Interviewer: The starting design is a 94-residue minibinder against the viral A-type inclusion protein from Nonlabens.

The target's sequence is: MKKTLYLIAIALFTLIACKNDPTPEEVALQIQMESYDLLKSEAMKVHDEIMPKMGVLMELKGELVANENDNELSEIATAAENLKASHDAMMSWMQDYSEKFPYGEPTPETKEALDEKLPILEQEVKEIVQLKDRTMLAIENAQELLKK

The binder starts as: SKLKEEDLDPQSKMFYDHAMHLASYIAKKGPEKAKEEVEQALKFFRMLVENFPLDITEFIIEEVLKKTGNKVPELVEFYKKFKKLKEKREKESQ

A model of the two together, with the target as the first chain:
Amino acid sequence: MKKTLYLIAIALFTLIACKNDPTPEEVALQIQMESYDLLKSEAMKVHDEIMPKMGVLMELKGELVANENDNELSEIATAAENLKASHDAMMSWMQDYSEKFPYGEPTPETKEALDEKLPILEQEVKEIVQLKDRTMLAIENAQELLKK
Amino acid sequence: SKLKEEDLDPQSKMFYDHAMHLASYIAKKGPEKAKEEVEQALKFFRMLVENFPLDITEFIIEEVLKKTGNKVPELVEFYKKFKKLKEKREKESQ
Repeated sequence: MKKTLYLIAIALFTLIACKNDPTPEEVALQIQMESYDLLKSEAMKVHDEIMPKMGVLMELKGELVANENDNELSEIATAAENLKASHDAMMSWMQDYSEKFPYGEPTPETKEALDEKLPILEQEVKEIVQLKDRTMLAIENAQELLKK
Repeated sequence: SKLKEEDLDPQSKMFYDHAMHLASYIAKKGPEKAKEEVEQALKFFRMLVENFPLDITEFIIEEVLKKTGNKVPELVEFYKKFKKLKEKREKESQ
């Protein structure tokens, strides 16, 4: 992914050296637009990696609650809460993303719009990647508790 | 709705997948044991009405109703209200 962006930038730079080449500002804008598209694709990809785990989160939570006893109550309660929190965070991320990146909205084509929206989109991607990691840990912890 | 899952763009597919996750859980547990998930589905439907084309929203709601066997009164009632809203908006655009 990152190497592909560098190759595109290098090709555009060599075209600048020929004649009616894009300005440095035009090259930077094109990189911003490509980064925007790649970030949206990454958000969707990571979302799709988490989706198969949504049912697992709720099933493990149900198993933990069903196997509750006084000696393990606080550990089980924490694990069940972490599973629920991961499930609910996925729903919240979807709502937040939809509000910030409305259905059918095209890639911004101005520096001003991209300067505003790229940091927001980068944060959305960071959040869904962190959610993936959190989800896997919650599942692993619950599975370890259920082995006992 | 005349839409199919394969007709959905990637963003609509994300929301379809979440709706079907909730529907599957509600169907498995039964609505009495899945009240929080029914409330989550209703909140999700309201968000779709606000942020998606009504045809896509209609498809997703109908798929949830099919998955839950039309046995969840709150979801059925939401669908009835949604259909009236959709018809009203379609007449207003004429």

How does it sit?

Designer: Its first two helices lie against a mostly helical surface rich in methionine, while its Asp9, Gln11, Phe52, Pro53 and Ile56 gather around Tyr103 in a target loop. All the structures and binding effects here are computed predictions, not measurements. Each mutant is built on, and compared with, the best design so far, the incumbent.

Interviewer: Does leucine in place of the binder's Glu36 strengthen or weaken the complex?

Designer: It is predicted to weaken it greatly. Glu36, in the second helix, forms a salt bridge with target Lys84, though it also lies near the like-charged Asp88. The mutant has no reliable modelled placement. Losing the bridge may cost more than relieving the repulsion gains.

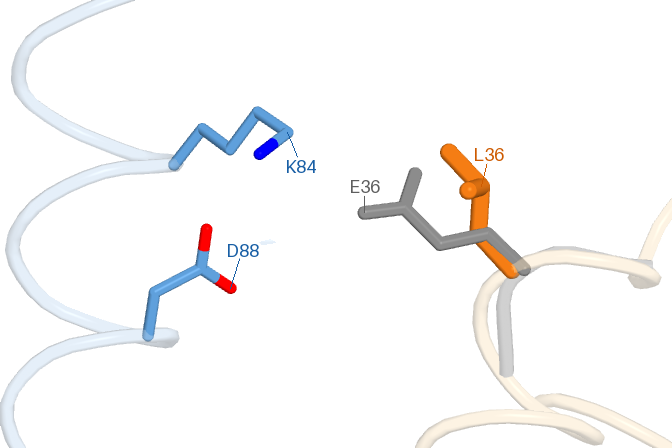
Leucine (orange) in place of Glu36 (gray), with target Lys84 and Asp88 (blue). Each close-up shows one of several predicted models, with close polar atoms joined by dashes; only those that persist from model to model count as bonds in the text.

Interviewer: If the binder carried tyrosine in place of Met14, would binding get stronger?

Designer: No, it is expected to weaken sharply. Met14, in the first helix, nestles against target Met44, His47 and Trp93. With tyrosine, no convincing complex emerges. A rigid ring probably fits poorly where a flexible chain can adapt.

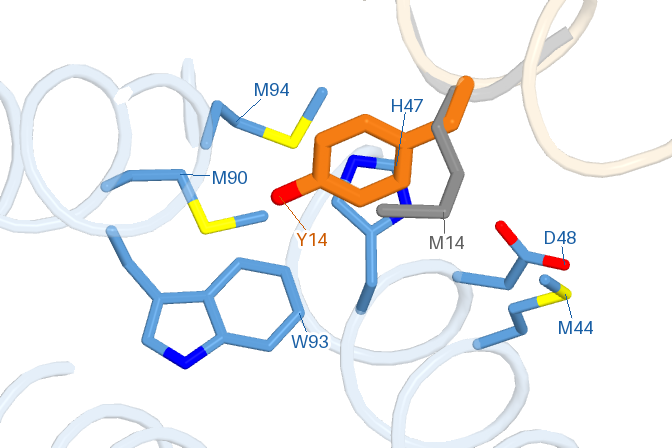
Tyrosine in place of Met14, overlaid on the earlier pose, with target Met44, His47, Trp93 and their neighbours.

Interviewer: Would serine in place of the binder's Glu36 raise or lower binding?

Designer: Lower it a long way, by prediction, and the binder's position becomes uncertain. A small polar side chain fares poorly just as greasy leucine does, which suggests that what matters is a negative charge reaching target Lys84.

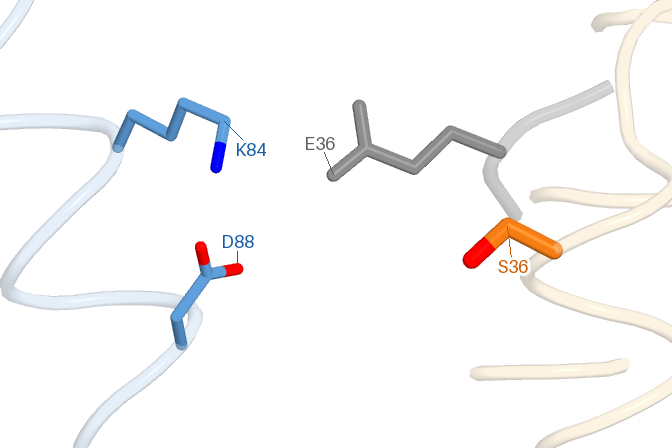
Serine in place of Glu36, with target Lys84 and Asp88.

Interviewer: With asparagine in place of Gln11, how does the binder compare with the incumbent?

Designer: Its predicted binding is far worse. Gln11, in the first helix, hydrogen-bonds to the backbone of target Phe101 and rests on Tyr103. Asparagine keeps the amide but is one carbon shorter, so it may fall short of that backbone. There is no dependable structure to confirm this.

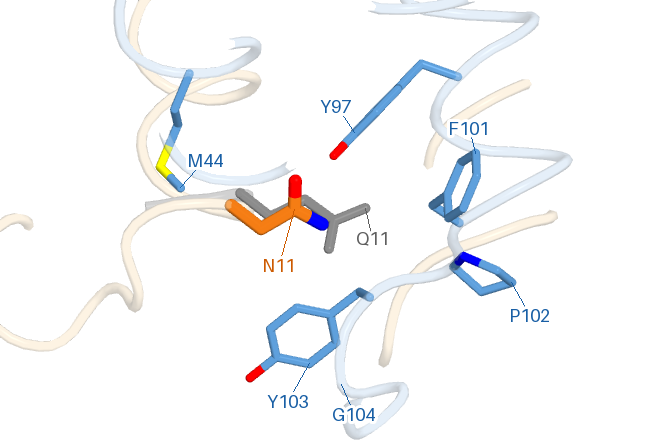
Asparagine in place of Gln11, with target residues including Phe101, Pro102 and Tyr103.

Interviewer: Is glutamate in place of the binder's Asp17 an upgrade?

Designer: No, it's a large predicted downgrade. Asp17, in the first helix, touches target Met51 and sits near the negative Asp48. A longer side chain might bring the like charges closer, though the mutant cannot be placed well enough to tell.

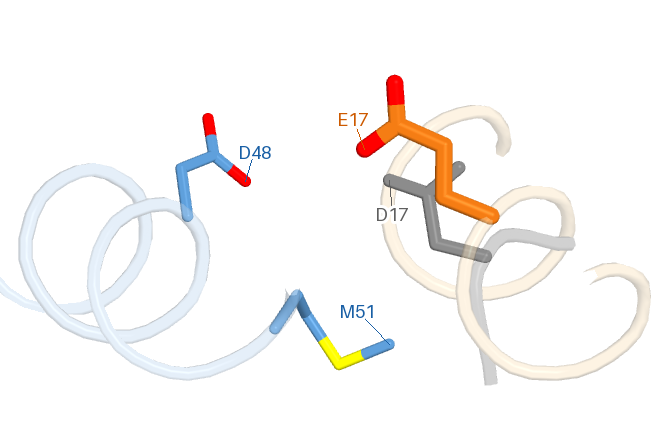
Glutamate in place of Asp17, with target Asp48 and Met51.

Interviewer: Does valine in place of the binder's Pro53 damage binding?

Designer: It does; computed binding suffers badly. Pro53 lies in a loop against target Tyr103, and the mutant finds no clear docking arrangement. Proline restricts the backbone and sits well on aromatic rings, so valine may sacrifice both loop shape and fit.

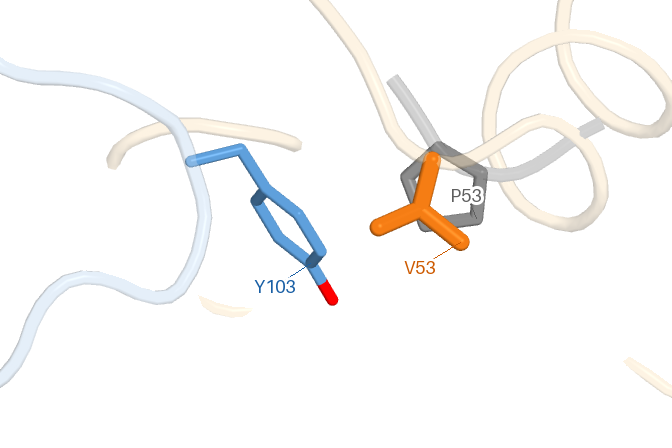
Valine in place of Pro53, with target Tyr103.

Interviewer: Does glutamine in place of the binder's Glu37 strengthen or weaken the complex?

Designer: It strengthens the modelled complex greatly, and this mutant becomes the incumbent. Both side chains only graze target Met58 from the second helix, so the contacts don't explain the gain. Shedding a negative charge might help against a face bearing target Glu59 and Asp88.

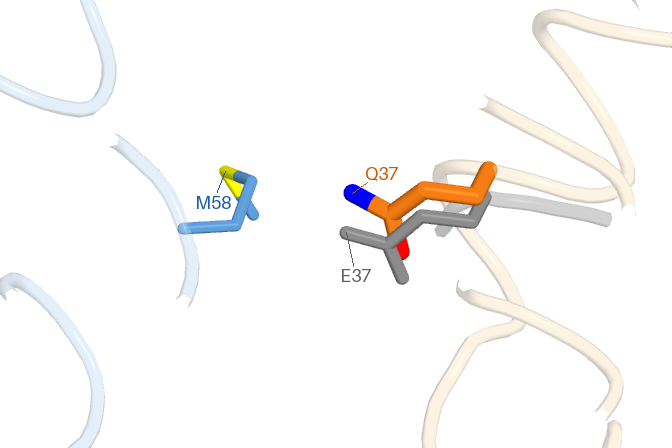
Glutamine in place of Glu37, with target Met58.

Interviewer: If that binder also carried tyrosine in place of Pro10, would binding get stronger?

Designer: No, it is predicted to get much weaker. In the incumbent, Pro10 lightly brushes target Met44 from the start of the first helix. The mutant's placement is unresolved. Proline may help set the helix's first turn, or tyrosine may simply be too bulky.

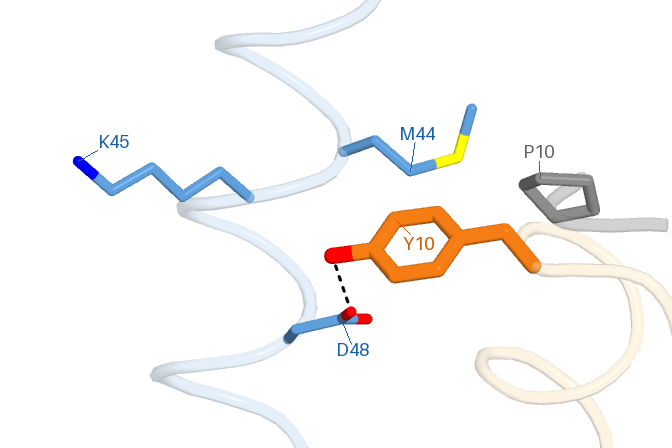
Tyrosine in place of Pro10, with target Met44, Lys45 and Asp48.

Interviewer: Would arginine in place of the binder's Met14 be expected to raise or lower binding?

Designer: The prediction is a steep drop. Met14 now contacts target Met44, His47, Met94 and Tyr97, whereas arginine yields no trustworthy arrangement. Burying a charge there is probably costly. Taken with the tyrosine result, this suggests a site that wants something both pliable and nonpolar.

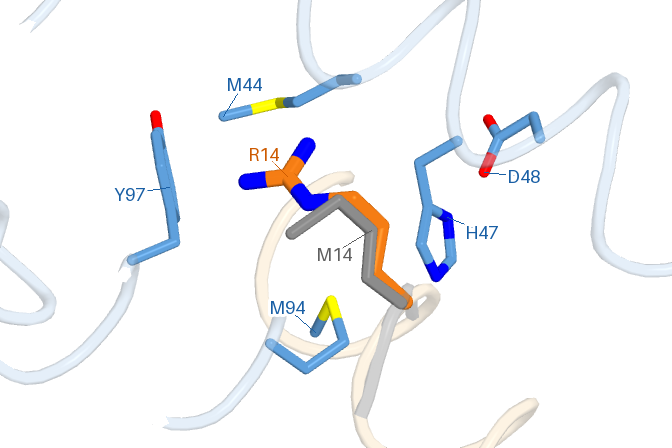
Arginine in place of Met14, overlaid on the earlier pose, with target Met44, His47, Asp48, Met94 and Tyr97.

Interviewer: With phenylalanine in place of Met47, how does the binder compare?

Designer: It is predicted to bind better, so Phe47 joins Gln37 in the incumbent. From the second helix, methionine reaches only target Gln95, while the ring spreads over Gln95, Ser98 and Glu99. That broader coverage plausibly helps.

Elsewhere, the binder's Gln11 gains a hydrogen bond to target Ser98 but leaves Tyr103. Binder Phe15 and Gln40 pick up target Gln95 and Met91 respectively, and binder Met14 loses target Tyr97.

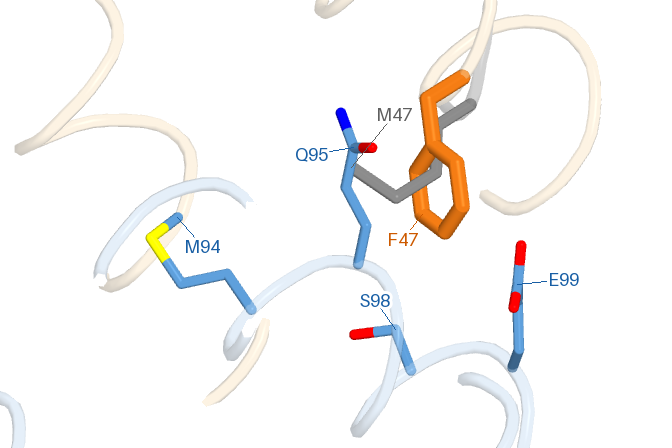
Phenylalanine in place of Met47, with target Met94, Gln95, Ser98 and Glu99.

Interviewer: Is methionine in place of the binder's Phe44 an upgrade?

Designer: Yes, it's a predicted upgrade, and it is carried forward. Phe44, in the second helix, leans on target Met91 and Met94, and methionine keeps only Met91. Binder Asp9 also loses its hydrogen bond to target Tyr103. However, the binder's Met14, His18 and Phe52 gain contact with target Tyr97, Met54 and Ser98 respectively. A more flexible side chain may let the surrounding interface settle closer.

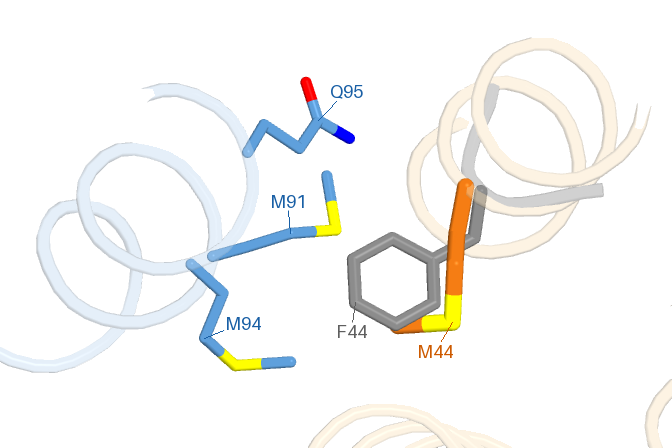
Methionine in place of Phe44, with target Met91, Met94 and Gln95.

Interviewer: Does valine in place of the binder's Ile56 damage binding?

Designer: It doesn't; computed binding holds about steady, and the incumbent stays. Ile56, in the third helix, touches target Tyr103, while the shorter valine makes no consistent contact with the target. That touch seems to contribute little.

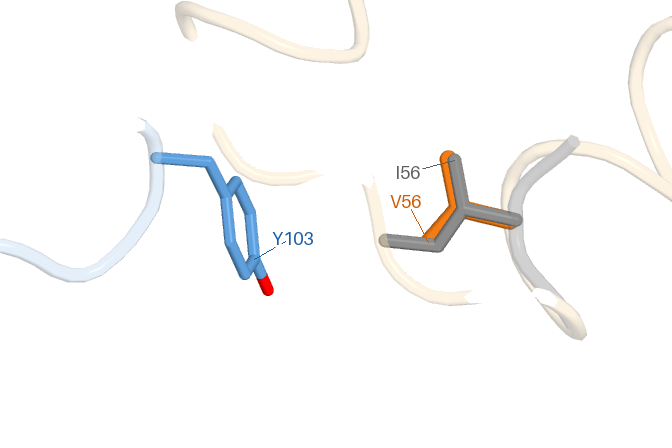
Valine in place of Ile56, with target Tyr103.

Interviewer: Does glutamine in place of the binder's Phe15 strengthen or weaken the complex?

Designer: It weakens it, by prediction. Phe15, in the first helix, covers target Met94, Gln95 and Ser98. Glutamine keeps Met94 and hydrogen-bonds to Ser98, but binder Gln11 loses its own bond to that serine. Binder Pro10 and Met14 also part from target Met44 and Trp93 respectively.

There are gains: binder His18 touches and hydrogen-bonds to target His47, and binder Leu22 meets target Met91. These apparently fail to repay the loss of the ring and the neighbouring contacts.

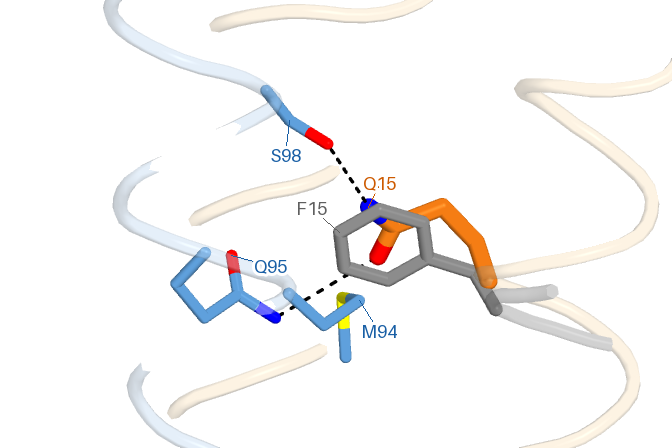
Glutamine in place of Phe15, with target Met94, Gln95 and Ser98.

Interviewer: If the binder carried glycine in place of His21, would binding get stronger?

Designer: No, it is expected to stay about the same, so His21 remains. This first-helix histidine lies against target Met51, Met54 and His87, hydrogen-bonding to the last, while glycine merely skims Met58. New contacts may compensate: binder Lys29 and Glu36 form salt bridges with target Glu59 and Lys61 respectively, and binder Gln37 settles onto target Met58.

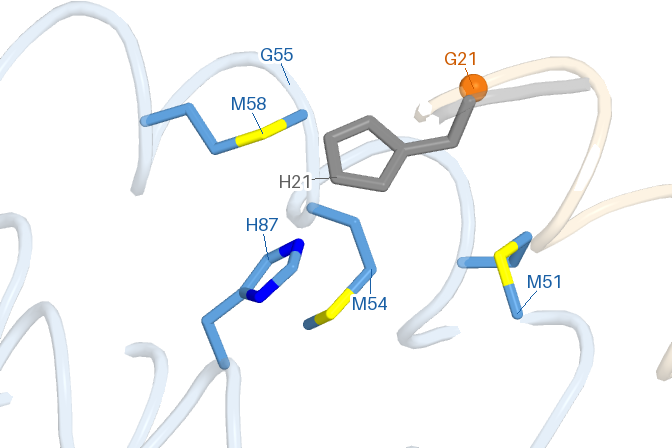
Glycine in place of His21, with target Met51, Met54, Gly55, Met58 and His87.

Interviewer: Would phenylalanine in place of the binder's Tyr25 raise or lower binding?

Designer: Neither; predicted binding is essentially unchanged, and the replacement is not kept. Either ring rests on target Met58 from the first helix, so the hydroxyl appears dispensable.

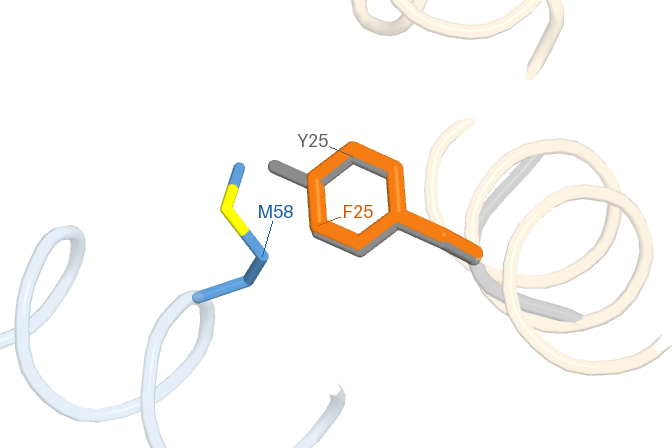
Phenylalanine in place of Tyr25, with target Met58.

Interviewer: Which design ranks highest overall?

Designer: The one with glutamine in place of Glu37, methionine in place of Phe44 and phenylalanine in place of Met47. It is predicted to bind far better than the start, and its interface is modelled with confidence.

Its sequence is: SKLKEEDLDPQSKMFYDHAMHLASYIAKKGPEKAKEQVEQALKMFRFLVENFPLDITEFIIEEVLKKTGNKVPELVEFYKKFKKLKEKREKESQ

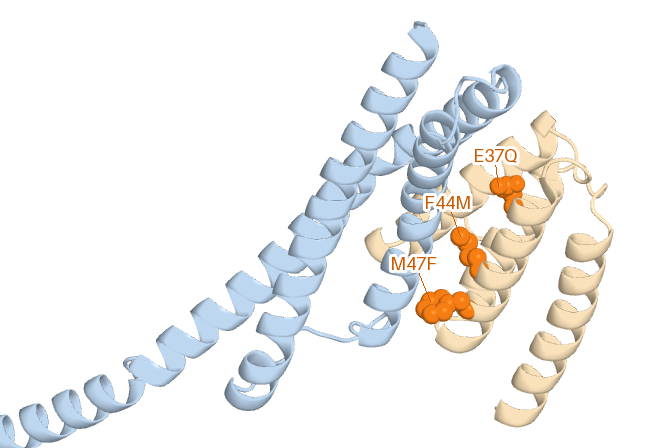
The whole final complex, with the target pale blue, the binder pale orange and the side chains that differ from the start as orange spheres.

Interviewer: What does this target want from a binder?

Designer: The predictions favor nonpolar side chains fitted to its helical face: flexible methionine at binder positions 14 and 44, and phenylalanine at 15 and 47. Around them, they favor the binder's Gln11 reaching the backbone of target Phe101, its Glu36 pairing with target Lys84, and neutral glutamine at 37. They also favor keeping the binder's Pro10, Pro53 and short Asp17. Binder His18 lies among several target methionines, but its importance is untested, while positions 21, 25 and 56 each tolerate the one smaller residue tried.

The replacements to avoid, by prediction, are tyrosine at 10 or 14, arginine at 14, glutamine at 15, leucine or serine at 36, and valine at 53. Length seems to matter as much as chemistry: one carbon fewer at 11, or one more at 17, sharply lowers predicted binding.